# Shaping a minibinder against the Tn916 transposase

The target was the transposase from transposon Tn916, from Bacteroidota, and the sequence used may be just one domain of it.

Target sequence: MNYVQEHFTFRNLGVYICLSAGMRIGEVCALTWEDIDTDNGIISVNRTIQRIYVIEDGTRRTELILDTPKTKNSIREIPISKDLLRILKPFKKIVNPTFFVLTNDAKPTEPRTYRSYYKNLMKELKMPELKFHGLRHSFATRCIESNCDYKTVSVLLGHSNISTTLNLYVHPNMEQKKKAIEQMFKALR

Starting binder, 67 residues: MSVEELLISIFRSLVANIRRGKRSEAIRKADQVIQLLKAFESDSSGDDRRLARELIREAKRLRRRLA

In silico complex, binder last:
């Protein structure tokens, strides 16, 4: 299926990044090229974008803010997969490091606008029920199925506690449960 | 997604831009696409490198027609 790649946009690249790194929508909207270290294979999650109300002279308007995440666990480094690294390295050679990845410009796109873009893209792909947050769930699922422990997944997702990560996987299959219990008994020996 | 699929999608983005009929935008897009394709040519080998070279050649032809 090549609908996502019918023609290139930086916004489509952002969807692939989220699928590969599990970032929140405000985090990927705030991502700049300097946050991506292709030499060390790391994406640094340092900021998020949100729209707030600003009250001025009795009138109300909205304003975009670029803010650090409110918890320390949301500031994190995420390893770049080999496939994503191959895609990102050529871009890093020619882009302005201070530009936002989703726009390749000094001005970001806001999360509401990007969510609408994603929703339209999923309609074109005949997958209208795939919410943006599902990209992050897919990342987490693939990590767990590759035997990444829940604590590590929680760190990569920027959760403040492991229970948030566990709620994504409330019911692992019975064979995995038996395996985990058996391994725990061996380790206690 | 493969590098091949990405290269083709990058080139298609130029074609789509040209079809919109805004000449100055299409010139800028062509320059950006050529620069990006060259970066992939430098980092690729084998069939991917050959494809990048062909797409660069075609993008330059389109660029000249816009000028």
């Amino acid at each position: 299926m090549n609908y996502v790649q019918e023609h290139f946009t930086f916004r489509n690249l952002g969807v692939y990044i989220c699928l590969s790194a599990g970032m929140r929508i405000g985090e990927v909207c705030a991502l700049t090229w300097e946050d991506i270290d292709t030499d060390n294979g790391i994406i640094s999650v340092n900021r998020t974008i949100q729209r707030i109300y600003v009250i001025e002279d009795g009138t109300r308007r909205t304003e975009l803010i670029l803010d650090t995440p409110k918890t320390k666990n949301s500031i994190r480094e995420i390893p770049i997969s080999k496939d994503l690294l191959r895609i990102l390295k050529p871009f890093k050679k020619i882009v302005n490091p201070t530009f936002f990845v989703l726009t390749n410009d000094a001005k970001p796109t806001e999360p509401r606008t990007y969510r609408s873009y994603y929703k339209n893209l999923m309609k074109e792909l005949k997958m209208p029920e795939l919410k943006f947050h599902g990209l992050r769930h897919s990342f987490a699922t693939r990590c767990i199925e590759s035997n990444c422990d829940y604590k590590t997944v929680s760190v990569l997702l920027g959760h403040s506690n492991i229970s948030t990560t566990l709620n994504l996987y409330v019911h692992p299959n019975m064979e995995q449960k038996k395996k985990a219990i058996e391994q725990m008994f061996k380790a206690l020996r | 997604m493969s590098v091949e699929e990405l290269l083709i999608s990058i080139f298609r983005s130029l074609v789509a831009n040209i079809r919109r009929g805004k000449r100055s935008e299409a010139i800028r897009k062509a320059d950006q696409v050529i620069q990006l394709l060259k970066a992939f040519e430098s980092d690729s080998s084998g069939d991917d490198r050959r494809l990048a070279r062909e797409l660069i050649r075609e993008a330059k032809r389109l660029r000249r027609r816009l000028a």

The site on the target combined a loop carrying E6, H7 and F8 with a helical surface where the hydrophobic I87, P90, F91 and I94 lay among the basic R86 and K93. The binder began with its first helix along the loop, its second on the helical surface and its N-terminus against target Y16. All structures and binding effects described here were computed, not measured.

## The N-terminus and the edge of helix 2

The first mutant combined M1R, V3Q and D43V. Binder M1, in the N-terminal loop, had rested on target Y16, and V3 in helix 1 had grazed target R86. D43 in helix 2 had touched target P90 and formed a salt bridge with K93. The set was predicted to reduce affinity and was dropped. No reliable bound arrangement emerged. Valine cannot form a salt bridge, which may have contributed, but the three swaps could not be separated.

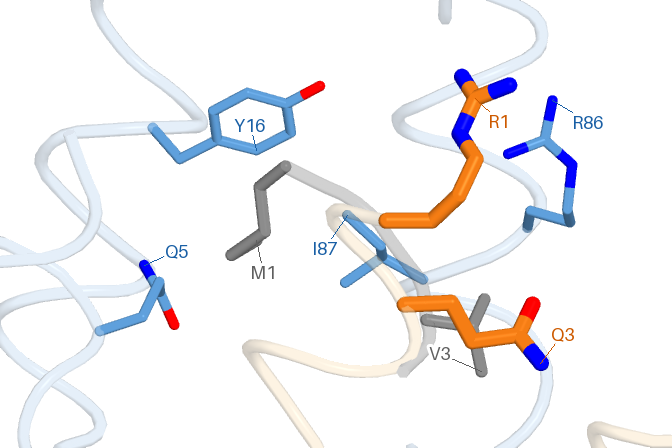
M1R and V3Q overlaid on the earlier pose near target Y16, R86 and I87, with old side chains gray, new ones orange and target residues blue. Each close-up shows one of several predicted models, with close polar atoms joined by dashes; the description keeps to bonds found in a majority of the models.

Next, D43E alone lengthened the acidic side chain that had met target P90 and K93. This form was predicted to grip the target more tightly and became the working design. E43 kept the same packing partners and the salt bridge. Its extra methylene probably let the carboxylate reach the lysine more comfortably.

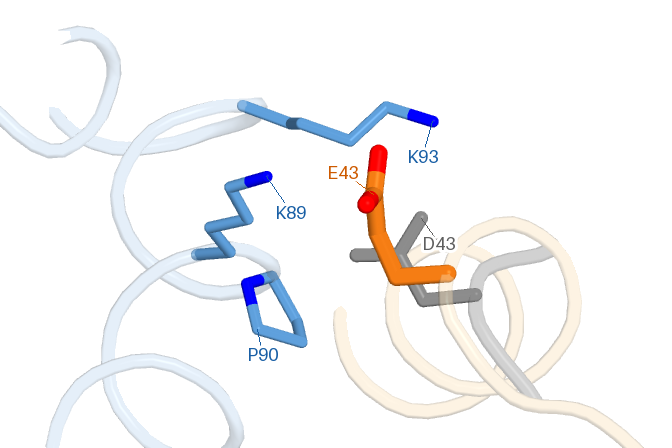
D43E beside target K89, P90 and K93.

S2W, S13Q and A39M enlarged three small residues. Binder S2 had brushed target R189, S13 in helix 1 had lain against target H7, and A39 in helix 2 against target P90. Predicted binding decreased sharply, and the swaps were discarded. The binder could not be placed with confidence, perhaps because these positions had little room for bulk.

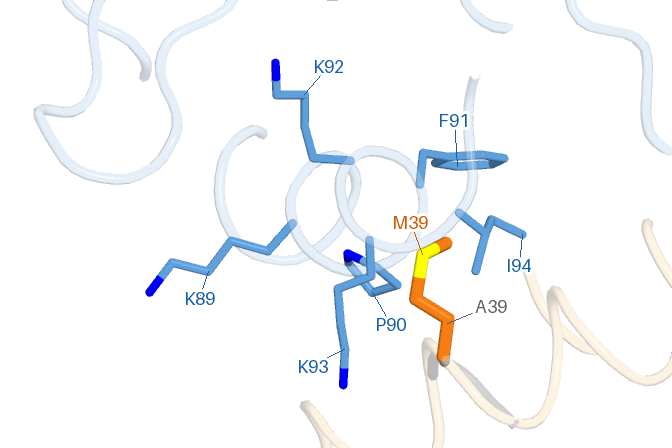
A39M overlaid on the earlier pose near target P90, F91 and I94.

## Helix 1 and the target loop

M1D and S9Y came together. In the working design, M1 touched target Y16, I87 and R189, while S9 sat against target H7 and F8 and shared a backbone-to-backbone hydrogen bond with F8. The modelled interface bound far worse, so neither swap was kept. There was no dependable pose to inspect, but backbones that close leave little space, and a tyrosine ring may have forced them apart.

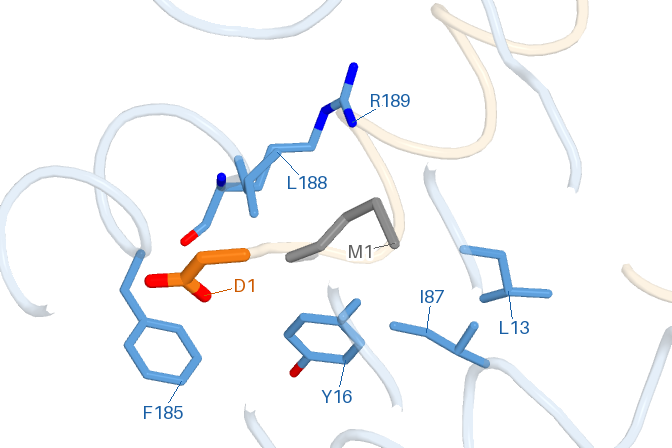
M1D superimposed on the earlier pose among target Y16, I87, L188 and R189.

M1W, S9V and Q35Y revisited the residues facing target Y16 and F8 and added the helix 2 glutamine that touched target I94. The trio was predicted to be strongly affinity-reducing and was set aside. No convincing complex formed. Greater hydrophobicity was apparently not enough, and valine, which branches next to the backbone, may have fitted poorly in serine's place.

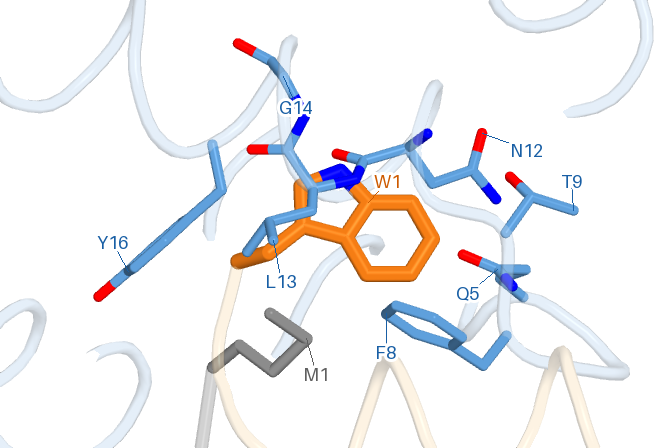
M1W placed on the earlier pose near target F8, L13 and Y16.

Another mutant carried M1R, E5D and L6I. Binder M1 had contacted target Y16, I87 and R189, E5 had leaned on that same arginine, and L6 had spanned target F8 and I87. This form was expected to grip far less tightly and was rejected. Its placement was uncertain, though a positive charge at position 1 could plausibly have been unwelcome beside hydrophobic residues and another arginine.

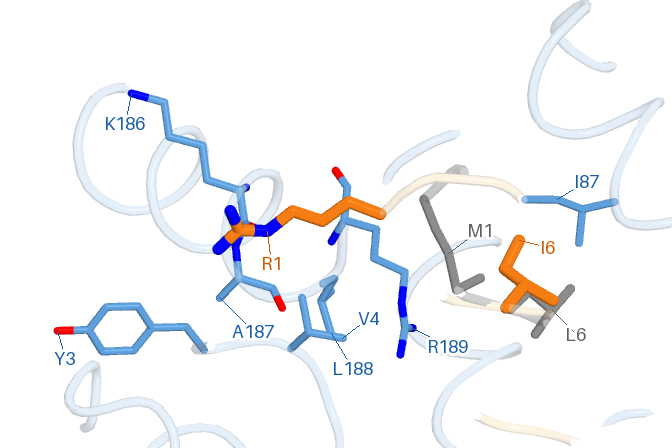
L6I and M1R overlaid on the earlier pose near target I87, L188 and R189.

S9D, R12K and L36D involved both helices. Binder S9 had met target H7 and F8, R12 had met target E6, and L36 had covered target F91 and I94. Computed binding fell steeply, and the working design stood. The model gave no trustworthy pose. Burying a carboxylate against hydrophobic side chains is costly, so L36D was a reasonable suspect, though not the only one.

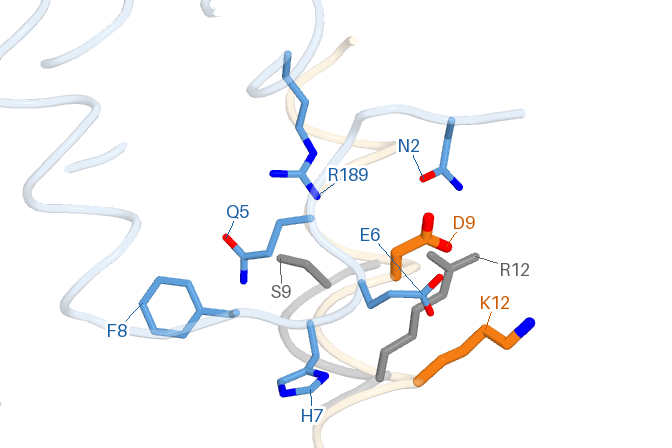
S9D and R12K set on the earlier pose beside target E6, H7 and F8.

V15L changed a helix 1 residue with no consistent contact with the target. The interface was predicted to bind about the same, and valine was retained. Leucine found no steady partner either, which likely explained the indifference.

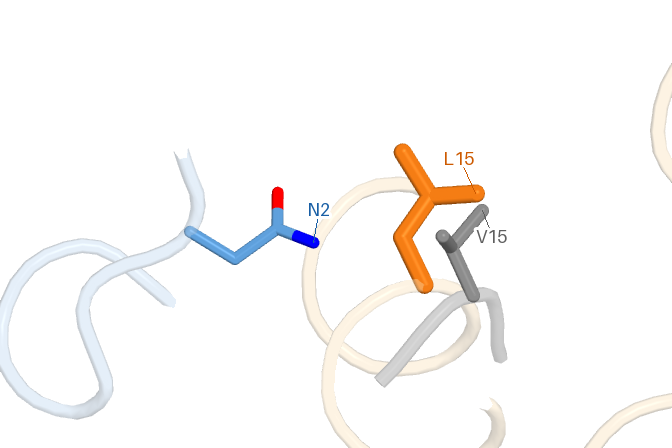
V15L with target N2.

E5D, S9T and S13A were all chemically modest. Binder E5 had touched target R189, S9 had lain along target H7 and F8, and S13 had also met H7. The combination was predicted to reduce affinity greatly and was not kept. No clear binding mode remained. Even threonine's added methyl might have crowded the target loop, although the shorter acid or the lost hydroxyl at position 13 could also have mattered.

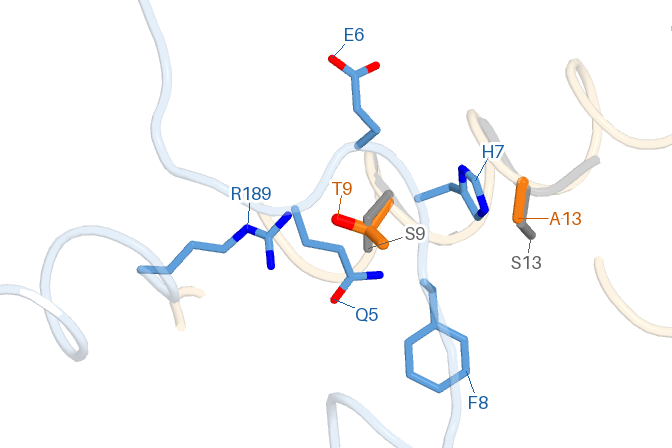
S9T and S13A overlaid on the earlier pose near target H7 and F8.

## Around the target's phenylalanines

M1E and F40W replaced the methionine on target Y16, I87 and R189 and the helix 2 phenylalanine on target P90 and F91. The predicted grip was much weaker, and both swaps were abandoned. Without a credible pose the cause stayed open: glutamate may have spoiled hydrophobic packing, or tryptophan may have been too large.

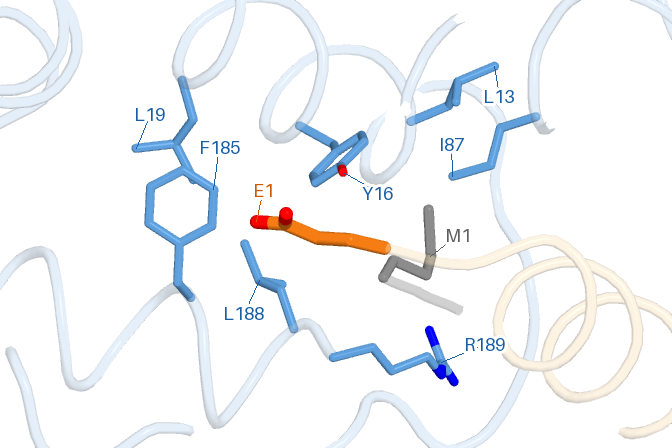
M1E superimposed on the earlier pose near target Y16, I87 and R189.

I10L and R12K preserved hydrophobicity and charge where helix 1 had touched target F8 and E6, respectively. Predicted binding showed a large decrease, so the pair was dropped. The binder found no well-defined position. Shape therefore seemed to matter, whether isoleucine's branching or the reach of arginine's flat guanidinium group.

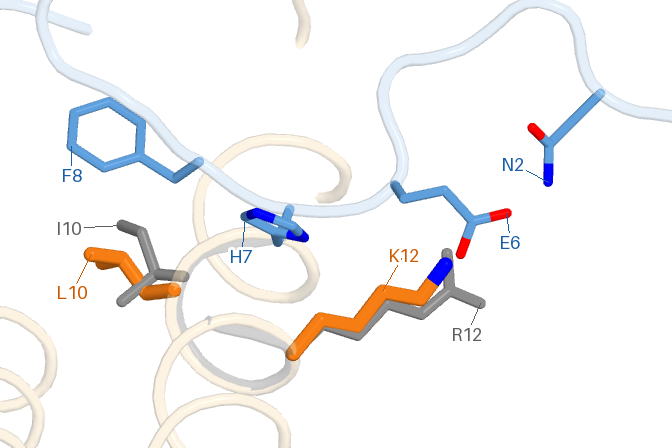
R12K and I10L placed on the earlier pose beside target E6, H7 and F8.

S9D and F40Y altered the serine against target H7 and F8 and the ring against target P90 and F91. This interface was computed to bind far worse, and the mutant went no further. Its geometry was unresolved, but either swap could have pushed a polar group into a snug spot with no partner to replace water.

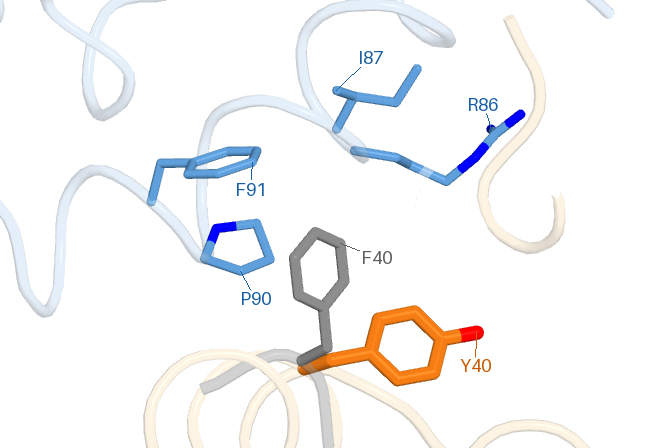
F40Y overlaid on the earlier pose near target I87, P90 and F91.

S2T and L36I followed. Binder S2 had only skimmed target R189, whereas L36 had rested on target F91 and I94. The pair was predicted to enhance affinity, and both joined E43 in the working design. T2 made no stable contact, I36 kept leucine's partners, and binder F40 now reached target I87 as well. Isoleucine may have seated helix 2 better, though a contribution from T2 could not be excluded.

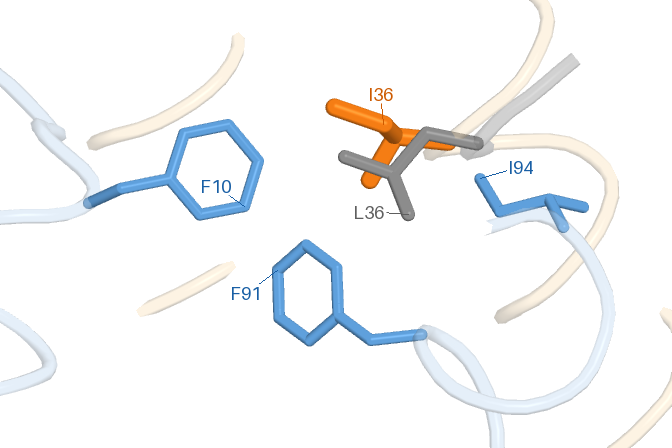
L36I with target F10, F91 and I94.

M1Q, L6F and S9I were then tried together. Binder M1 had touched target Y16, I87 and R189, by now with a backbone hydrogen bond to Y16. L6 had contacted target F8 and I87, and S9 had retained its backbone bond to F8. This form was predicted to hold the target far less tightly and was discarded. It lacked a reliable pose, and crowding around target F8 by two larger side chains was one possible cause.

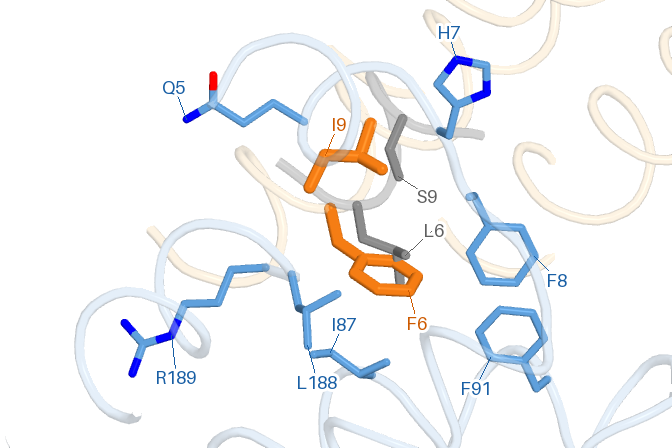
S9I and L6F near target H7, F8, I87 and F91.

## The hydrophobic centre and its rim

A16V and D48E changed a helix 1 alanine that touched target H7 and a helix 3 aspartate with no regular partner on the target. Predicted binding was essentially unchanged, and the working design stayed as it was. E48 formed a salt bridge with target R86. V16 only grazed target H7, while binder S9 and R12 gained contact with it. The swaps may have offset each other, or the new bridge may have been worth little.

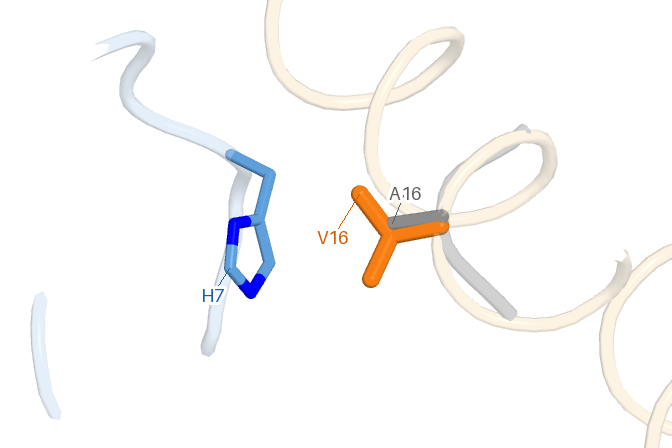
A16V beside target H7.

L6I and I36V reshaped the residue on target F8 and I87 and shortened the one on target F91 and I94. The modelled interface bound about as well as before, and neither was adopted. Both new residues kept their predecessors' partners, suggesting some tolerance among aliphatic side chains. It also made M1R or E5D the likelier cause of the earlier loss involving L6I.

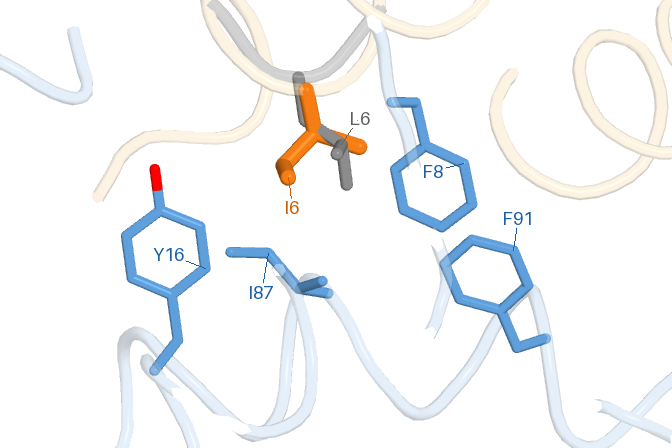
L6I among target F8, Y16, I87 and F91.

S9T, R12L and Q35M replaced binder residues that had met target F8, E6 and I94, respectively. The set was predicted to be strongly affinity-reducing and was left behind. No bound structure could be trusted. Threonine may again have disturbed the backbone hydrogen bond, and leucine removed a positive charge near the acidic target E6.

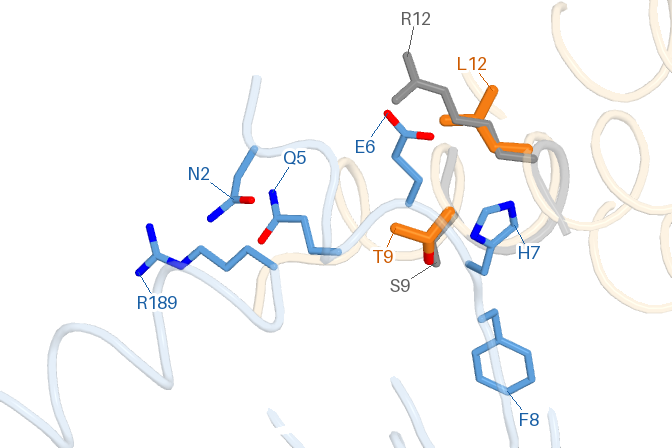
S9T and R12L near target E6, H7 and F8.

L6M, E25A and D48E put one swap in each helix. Binder L6 had lain on target F8 and I87, while neither E25 nor D48 had touched the target consistently. This form was predicted to grip more tightly, and all three swaps were carried forward. M6 kept leucine's partners, E48 bridged to target R86, and binder A16 gained contact with target Y3. Flexible methionine may have fitted the hydrophobic surface better, alongside help from the salt bridge, but no swap was isolated. A25 had no steady contact to explain any effect of its own.

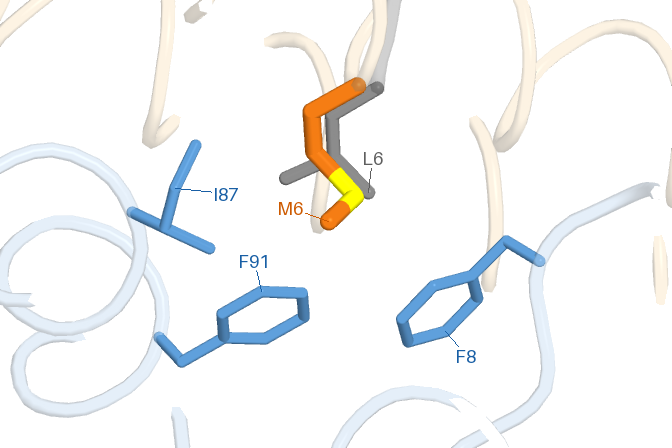
L6M with target F8, I87 and F91.

## The interface as a whole

The best design carried S2T, L6M, E25A, L36I, D43E and D48E. It was predicted to bind far better than the starting binder, with a confidently modelled interface.

Final sequence: MTVEEMLISIFRSLVANIRRGKRSAAIRKADQVIQILKAFESESSGDERRLARELIREAKRLRRRLA

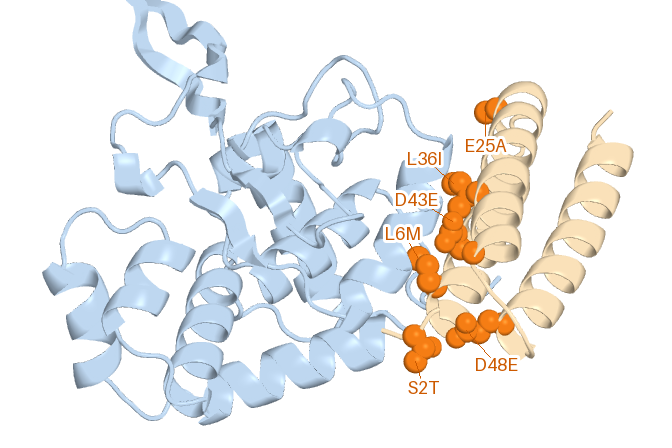
The final complex, with the target pale blue, the binder pale orange and side chains that differ from the start as orange spheres.

Along the target loop, the predictions favored a closely fitting helix 1: serine at binder position 9 with its backbone bonded to target F8, methionine at 6 and isoleucine at 10 against that phenylalanine, and R12, S13 and A16 around target H7. Binder M1 extended the hydrophobic contact to target Y16 and L188.

On the target's I87, P90, F91 and I94 patch, they favored an aliphatic residue such as isoleucine at binder position 36, with Q35, the small A39 and F40 retained. At the rim they favored glutamate at 43 for target K93, the only gain traced to a single swap, and less certainly glutamate at 48 for target R86.

The predictions argued against charge or large rings in the hydrophobic centre and against added bulk beside the target loop. Every mutant that replaced binder M1, S9, R12 or F40 lost predicted affinity. Those swaps always came with others, so the evidence supported preserving these residues without proving any one of them essential.